# Side-chain preferences of a minibinder against an HNH endonuclease

A surface that mixes hydrocarbon with charged side chains and exposed backbone poses a double problem: a binder must cover the nonpolar patches while compensating the polar groups it separates from water. The target here, an HNH endonuclease from the Bacteroidota/Chlorobiota group, presents such a surface to a 65-residue minibinder. All structures and effects on binding described below are computed, and none is an experimental observation.

Target sequence: MFFFPRRIPIPTEFYSTETHSPLDSCLVCDCPLLDTDVEYLVEKAIRQHPEYDVQEVIIEYALCLRCHSDLQTKISSASKHALETYFLENTNLHHRASMLLSQNLPGNPAYGGPGSVDPSSDETAIPEGWTDRCIVDGTSINDLHEYQLIGHCIGREMLLTHMPLAIGGPAMDEIMHQLSNETLDELGGFRDEYFGPPESARDIPGPILA

Starting binder sequence: MILTRVMLRQFAKENGMTKEETDKLMSLYSEYDRTGYMSKENKAKLLAYVGKFDPDMVGFISYMT

A model of the two together, with the target as the first chain:
């Protein structure tokens, strides 16, 4: 029998800092996201200064899956291979699905369709360990100066799959060093087109990772 | 989608799939990986193949495609 991934309300950490509500349109094509059945990715880059207990969102955006797929066509094969190898060696994304199954299985895992929420549990929250630690090295986000969040959403909900996840700044740096110059140029062009001159932002791998 | 591809290769490893079986899995996923869309027919083929190795994972993978 099939287990369907849990849908939760979009967590507030994935909200726009401009509107204090979910991101509502695709960065690239401007299609509306929230009152639709469109699937999309939400990505945020966060910088923190632990000495001052200060946190700043550097970049936040949503991409519908079609626009994300179009971006993937611009990434060199060498870079795709390098990224795939890097994450195969340093992550265990399949284990997340196994964890959700084991938490929900002991007789009757929910076989209901998408969007079912069991009001008797804390099923509206991101599981512990998913966005509070880097998926690559397990470093707590509280010990990091930078990290990125990536989530997979449909309409007004987030899907709990191998996402949502966090990637720390040191891991992002390692990832960027794996990329061909062609791919780095494409990421830089993406940043320049949609975010303007990078005053405090750097090129990040987020647009190509999901 | 690179992280989805990673998850699928990890699924294959965890289920002891041979190289030939893993290549077939990745071939079935390739339509979605290429276009951001998978036809109902190809999705059914992918999910039937996934279910051969781990029926409980079919639901998760159906939402990634």
């Amino acid at each position: 029998m099939f287990f369907f991934p849990r849908r939760i309300p979009i967590p507030t950490e994935f909200y726009s800092t401009e509107t204090h509500s979910p991101l509502d349109s695709c960065l690239v094509c401007d299609c509306p996201l929230l009152d639709t059945d469109v699937e999309y990715l939400v990505e945020k880059a966060i910088r923190q200064h632990p000495e001052y207990d200060v946190q700043e969102v550097i970049i936040e955006y949503a991409l519908c899956l079609r626009c994300h797929s179009d971006l993937q066509t611009k990434i060199s094969s060498a870079s795709k291979h390098a990224l795939e190898t890097y994450f195969l060696e340093n992550t265990n994304l399949h284990h997340r699905a196994s964890m959700l199954l084991s938490q929900n299985l002991p007789g009757n895992p929910a076989y209901g369709g998408p969007g079912s929420v069991d009001p008797s549990s804390d099923e509206t929250a991101i599981p512990e360990g998913w966005t509070d630690r880097c998926i690559v090295d397990g470093t707590s986000i509280n010990d990091l100066h930078e990290y990125q969040l990536i989530g997979h959403c449909i309409g007004r909900e987030m899907l709990l799959t191998h996402m949502p996840l966090a990637i720390g700044g040191p891991a992002m740096d390692e990832i960027m060093h794996q990329l061909s110059n062609e791919t780095l140029d494409e990421l830089g062009g993406f940043r320049d087109e949609y975010f303007g001159p990078p005053e405090s932002a750097r090129d990040i791998p987020g647009p190509i990772l999901a | 989608m690179i992280l989805t591809r990673v998850m699928l290769r990890q699924f294959a490893k965890e289920n002891g799939m041979t190289k030939e079986e893993t290549d077939k899995l990745m071939s079935l996923y390739s339509e979605y990986d290429r276009t951001g869309y998978m036809s109902k027919e190809n999705k059914a083929k992918l999910l039937a193949y996934v279910g051969k190795f781990d029926p409980d994972m079919v639901g998760f993978i159906s939402y990634m495609t």

Binder helix 1 lies against target L83, E84, F87, L88, L93 and H94, and its first residues hydrogen bond to the backbone of the target's C-terminus. Binder helix 4 meets target A97, L100 and L101 and the target's N-terminal segment. Each step is compared with the parent sequence, meaning the best design up to that point.

## Step 1: Y63->D

The mutation Y63->D, in binder helix 4, is predicted to improve binding. Tyrosine rests against target F4, P5 and L159, whereas aspartate keeps only P5. Binder V58 and F60 also lose contacts with the target's N-terminal segment, including a backbone hydrogen bond. These losses do not explain the gain, although an acid may suit the nearby target R6 and R7. The mutation is carried forward.

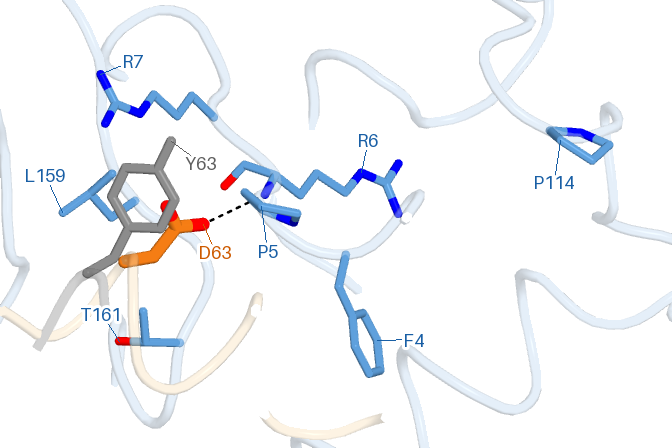
Y63->D near target F4, P5, R6, R7 and L159, with the old side chain in gray, the new one in orange and target residues in blue. Only one of the repeated predictions is pictured each time, with dashes for its possible hydrogen bonds; the text goes by what most predictions agree on, which may be fewer bonds.

## Step 2: D56->M

With D56->M, also in helix 4, predicted binding is essentially unchanged. Aspartate contacts target F2 and L101, while methionine only grazes L101. The added hydrophobic surface apparently finds little to cover, and the parent sequence keeps D56.

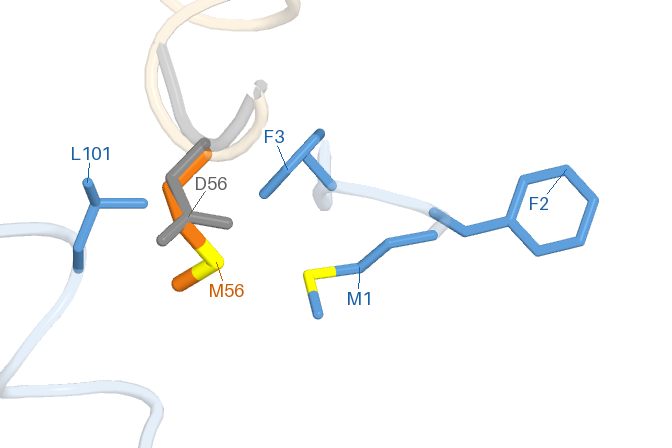
D56->M beside target M1, F2, F3 and L101.

## Step 3: F60->I

Predicted affinity increases with F60->I in helix 4. Both side chains contact target A97 and L100, but isoleucine exchanges T161 for R6 and L101. Elsewhere, binder D63 leaves target P5 and forms a salt bridge with target R6, binder M57 shifts from target A97 to S98, and the backbone of binder R34 hydrogen bonds to target S69. A compact, branched side chain may fit this aliphatic patch better than a ring, though the surrounding adjustments could also contribute. I60 joins the parent sequence.

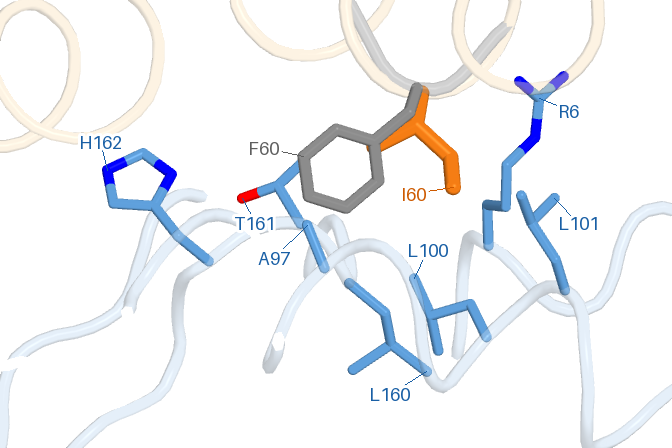
F60->I among target R6, A97, L100, L101 and T161.

## Step 4: D56->N

The helix 4 mutation D56->N leaves predicted affinity about where it was. Asparagine removes the charge, preserves the contact with target L101 and adds one with target M1. Binder T4 and M7 reach target H162, while binder R34 loses its hydrogen bond. The charge at position 56 seems to matter little, and the mutation is not retained.

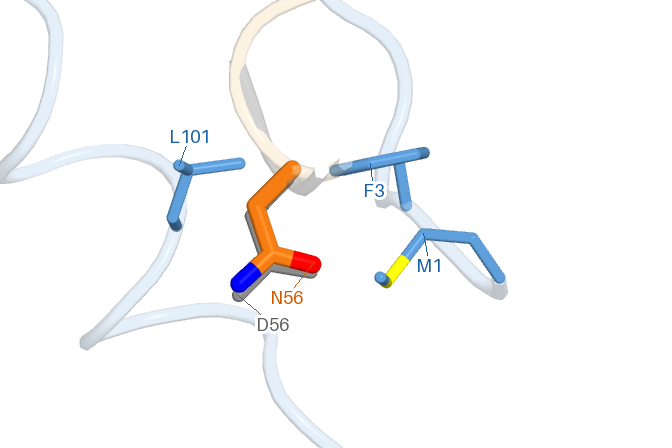
D56->N with target M1, F3 and L101.

## Step 5: L3->F and E14->Q

Together, L3->F and E14->Q in helix 1 have no appreciable effect on predicted binding. Phenylalanine keeps leucine's contacts with target F87, L93, L209 and A210 and extends to I150 and L165, but the backbone hydrogen bonds from this position to L209 and A210 disappear. Glutamine lies against target H94 as glutamate does. Binder I2 and R34 lose target K80 and S69, respectively. Extra nonpolar contact may be offset by lost hydrogen bonds. Neither mutation is kept.

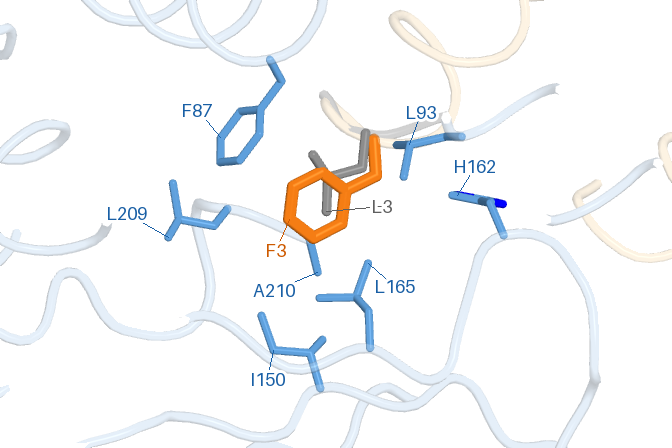
L3->F surrounded by target F87, L93, I150, L165, L209 and A210.

## Step 6: R9->H and Q10->L

The variant carrying R9->H and Q10->L in helix 1 is predicted to bind far more weakly. Arginine forms a salt bridge with target E84 and leans on L88, whereas histidine scarcely reaches either. Glutamine hydrogen bonds to the backbone of target T91, L93 and H94 and contacts N92; leucine, whose side chain cannot form such bonds, meets L88 instead. Binder I60 also loses target L100, and binder R34 its bond to target S69. The lost polar interactions are a likely cause, but this step cannot apportion the effect between the mutations. Both are discarded.

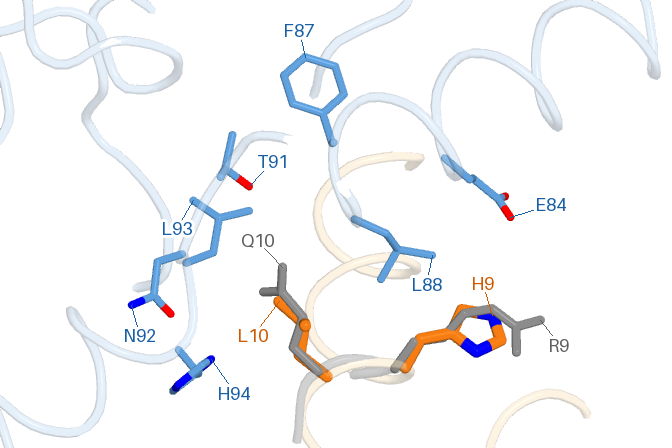
R9->H and Q10->L facing target E84, L88 and T91 to H94.

## Step 7: E14->D

Predicted binding is about the same after E14->D in helix 1. The shorter acid stays against target H94 and gains a hydrogen bond to it, while binder I2 loses target K80. The new bond may do little more than replace one to water. The parent sequence retains E14.

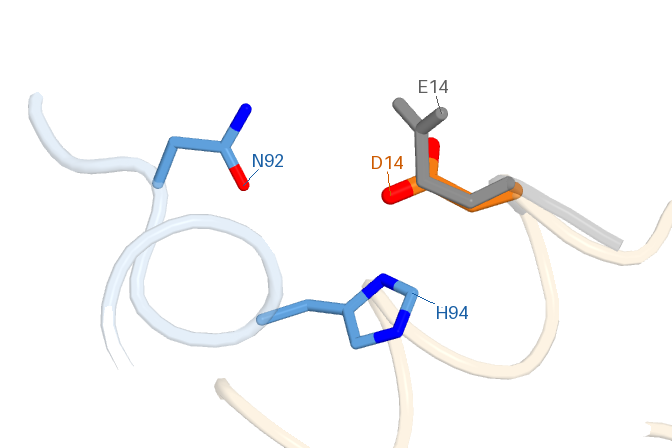
E14->D next to target N92 and H94.

## Step 8: M7->G

The mutation M7->G, in helix 1, is predicted to impair binding severely. Methionine lies against target L93 and H94, but the glycine variant cannot be placed reliably on the target, so its contacts are unknown. Removing the side chain plausibly leaves a gap, and glycine's flexibility may also destabilize the helix. The parent sequence stands.

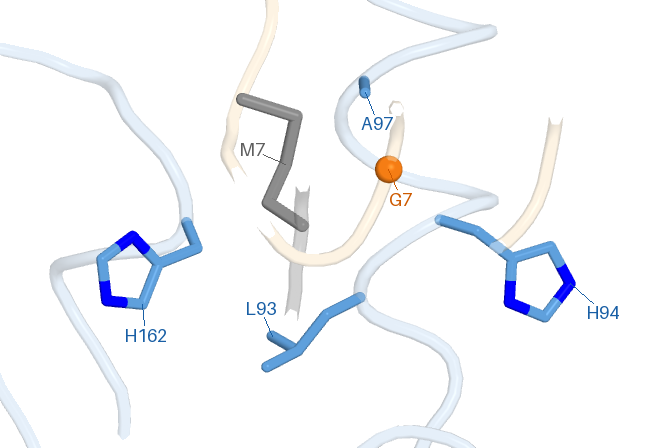
The site of M7->G, near target L93, H94, A97 and H162.

## Step 9: M7->L and Y32->K

With M7->L in helix 1 and Y32->K in helix 2, the binder is predicted to bind more tightly. Leucine preserves the contacts with target L93 and H94 and adds H162. Lysine replaces tyrosine's contact with target L65 by a salt bridge to target E39. Binder M1 and I2 gain target M163 and E84, respectively, while binder R34 loses its hydrogen bond. Better nonpolar fit, the new charge pair or both could be responsible. Both mutations enter the parent sequence.

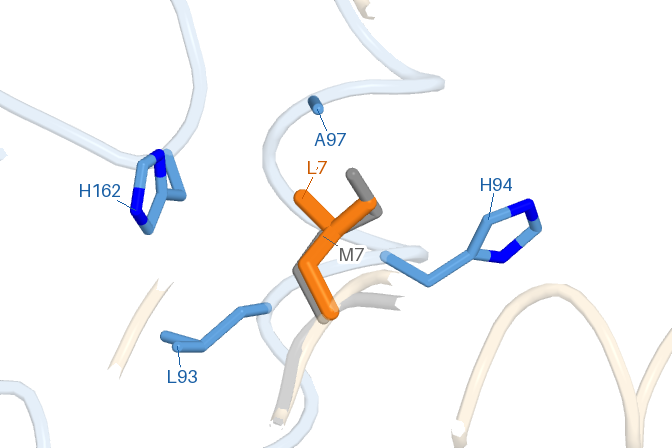
M7->L alongside target L93, H94, A97 and H162.

## Step 10: D56->L

Introducing D56->L into helix 4 makes little difference to predicted affinity. Aspartate now only brushes target M1 and L101, and leucine is similarly marginal against target F3 and L101. Taken with the methionine and asparagine variants, this suggests a tolerant position at the rim of the interface. D56 stays.

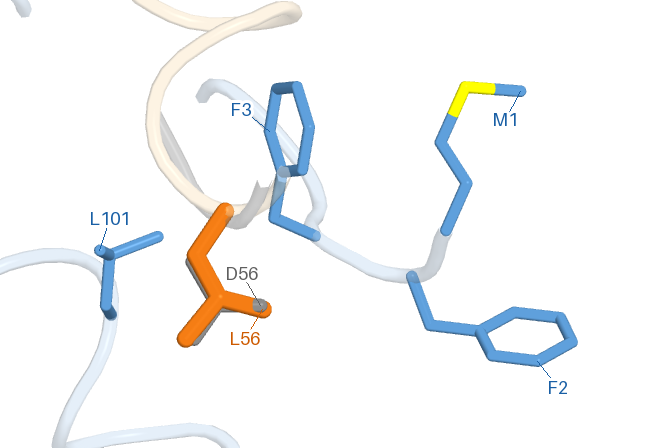
D56->L near target M1, F2, F3 and L101.

## Step 11: M1->V and G36->Y

Predicted affinity decreases when M1->V at the binder's N-terminus accompanies G36->Y in a loop. Methionine touches target L41, H68, M163 and A210, whereas valine makes only a backbone hydrogen bond to A210. Tyrosine keeps glycine's backbone bond to target S69 and adds contact with L65. Binder L3 and D56 gain target H162 and F3, respectively, but L3 loses its bond to target A210, binder L7 loses H162, and binder K32 loses its salt bridge. Either the shorter terminal residue or the bulkier loop could underlie the decline, and neither is adopted.

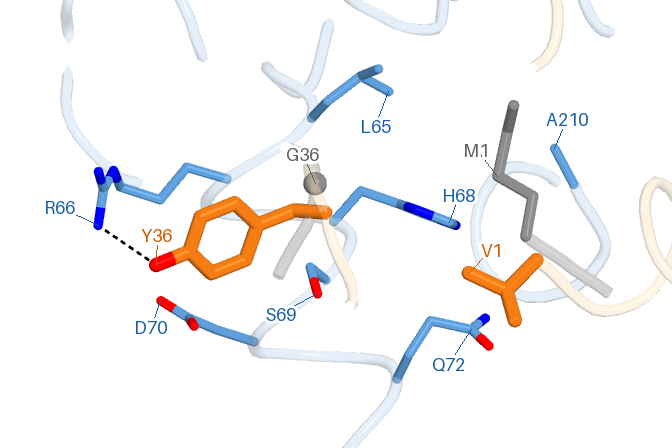
M1->V and G36->Y with target L65, H68, S69 and A210.

## Step 12: Q10->M

Predicted binding is reduced by Q10->M in helix 1. Methionine contacts target L88, L93 and H94 but forfeits glutamine's hydrogen bonds to the target backbone. Binder L3 and V6 lose target L93, and binder L7 loses target H94, although binder I2 and M57 gain target Q72 and A97, respectively. The amide probably both satisfies the target backbone and seats the neighboring nonpolar residues. Q10 remains.

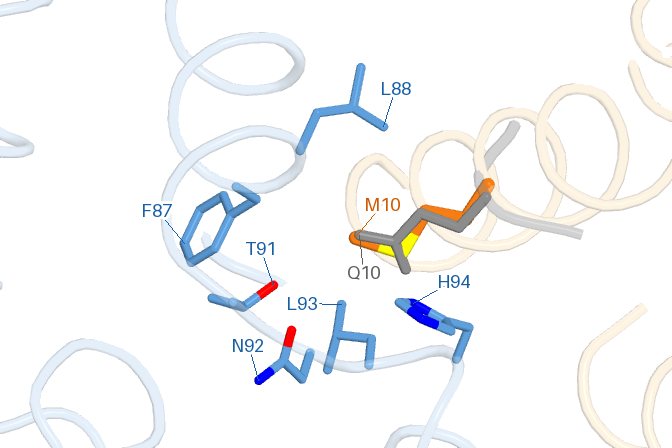
Q10->M opposite target L88 and T91 to H94.

## Step 13: M1->Q and T4->H

The pairing of M1->Q at the N-terminus with T4->H in helix 1 is predicted to impair binding greatly. Glutamine trades methionine's contacts for one with target Q72 and a backbone bond to A210. Histidine, like threonine, hardly engages the target. Binder I2 and L3 both lose their backbone bonds to target A210, and L3 exchanges its contact with A210 for target H162. As in step 11, replacing methionine coincides with altered backbone pairing, suggesting that it positions the binder's N-terminus, though neither step isolates it. The variant is set aside.

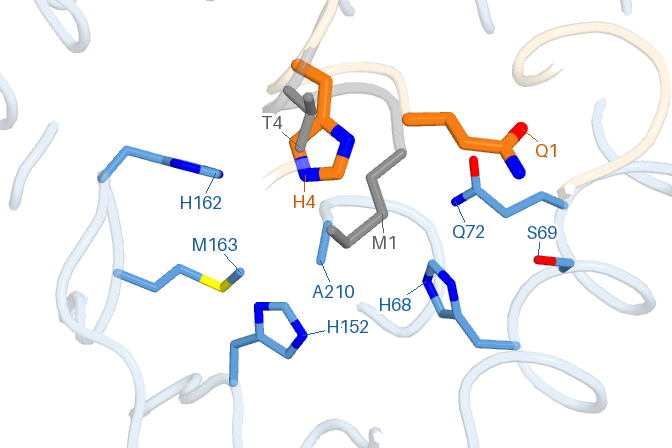
M1->Q and T4->H near target H68, Q72, H162, M163 and A210.

## Step 14: Q10->L

On its own, Q10->L in helix 1 sharply decreases predicted affinity. Leucine touches target L88 and H94, but the hydrogen bonds to the target backbone vanish. Binder L3, V6 and L7 lose the same contacts as in step 12, while L3 gains target H162. Both nonpolar replacements thus point to a need for the amide, although the contacts do not show why leucine costs more. This mutation could suffice to explain step 6, leaving the effect of R9->H unresolved. It is not carried forward.

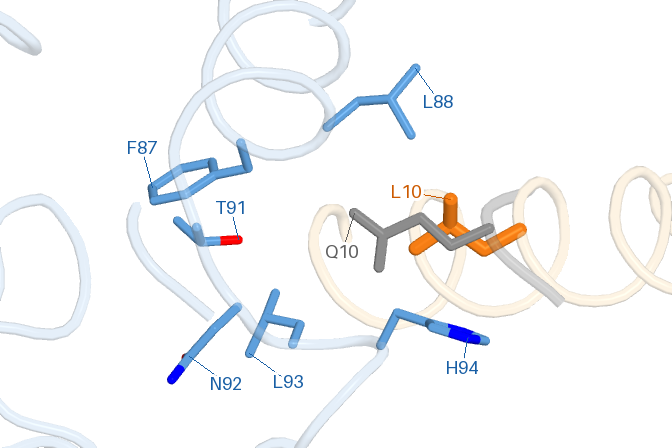
Q10->L beside target F87, L88 and T91 to H94.

## Step 15: R5->Q

After R5->Q in helix 1, predicted binding is effectively unchanged. Arginine's salt bridge to target E84 gives way to a glancing contact. Binder R9, which also pairs with E84, now lies against it more fully and may compensate. The parent sequence keeps R5.

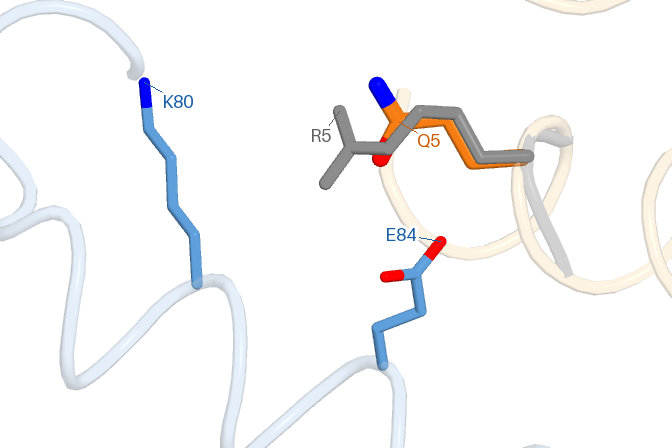
R5->Q with target K80 and E84.

## What the target asks of a binder

The best design is that of step 9, which combines M7->L, Y32->K, F60->I and Y63->D. Its interface is modelled with confidence, and it is predicted to bind far more tightly than the starting design.

Final binder sequence: MILTRVLLRQFAKENGMTKEETDKLMSLYSEKDRTGYMSKENKAKLLAYVGKFDPDMVGIISDMT

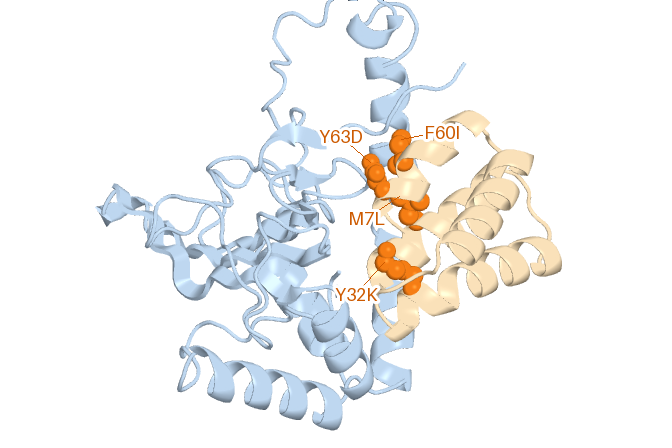
The final complex, with the target in pale blue, the binder in pale orange and side chains that differ from the start as orange spheres.

The predictions favor a nonpolar face on helix 1, where binder I2, L3, V6 and L7 cover target L83, F87, L88 and L93, flanked by hydrogen bonds to the target backbone. At one end, binder I2 and L3 pair with target A210, probably helped by the long side chain of binder M1. At the other, binder Q10 bonds to target T91, L93 and H94, the clearest side-chain preference in the series.

Beyond this helix, they favor isoleucine over phenylalanine at binder position 60, against target A97, L100 and L101, and aspartate over tyrosine at 63, which pairs with target R7 in the final model. Lysine at 32, opposite target E39, is supported only jointly with leucine at 7. Binder positions 5, 14 and 56 tolerate the mutations tried without predicted gain. The changes to avoid are a nonpolar residue at 10, glycine at 7 and, on the evidence of paired mutations only, replacing the binder's first methionine.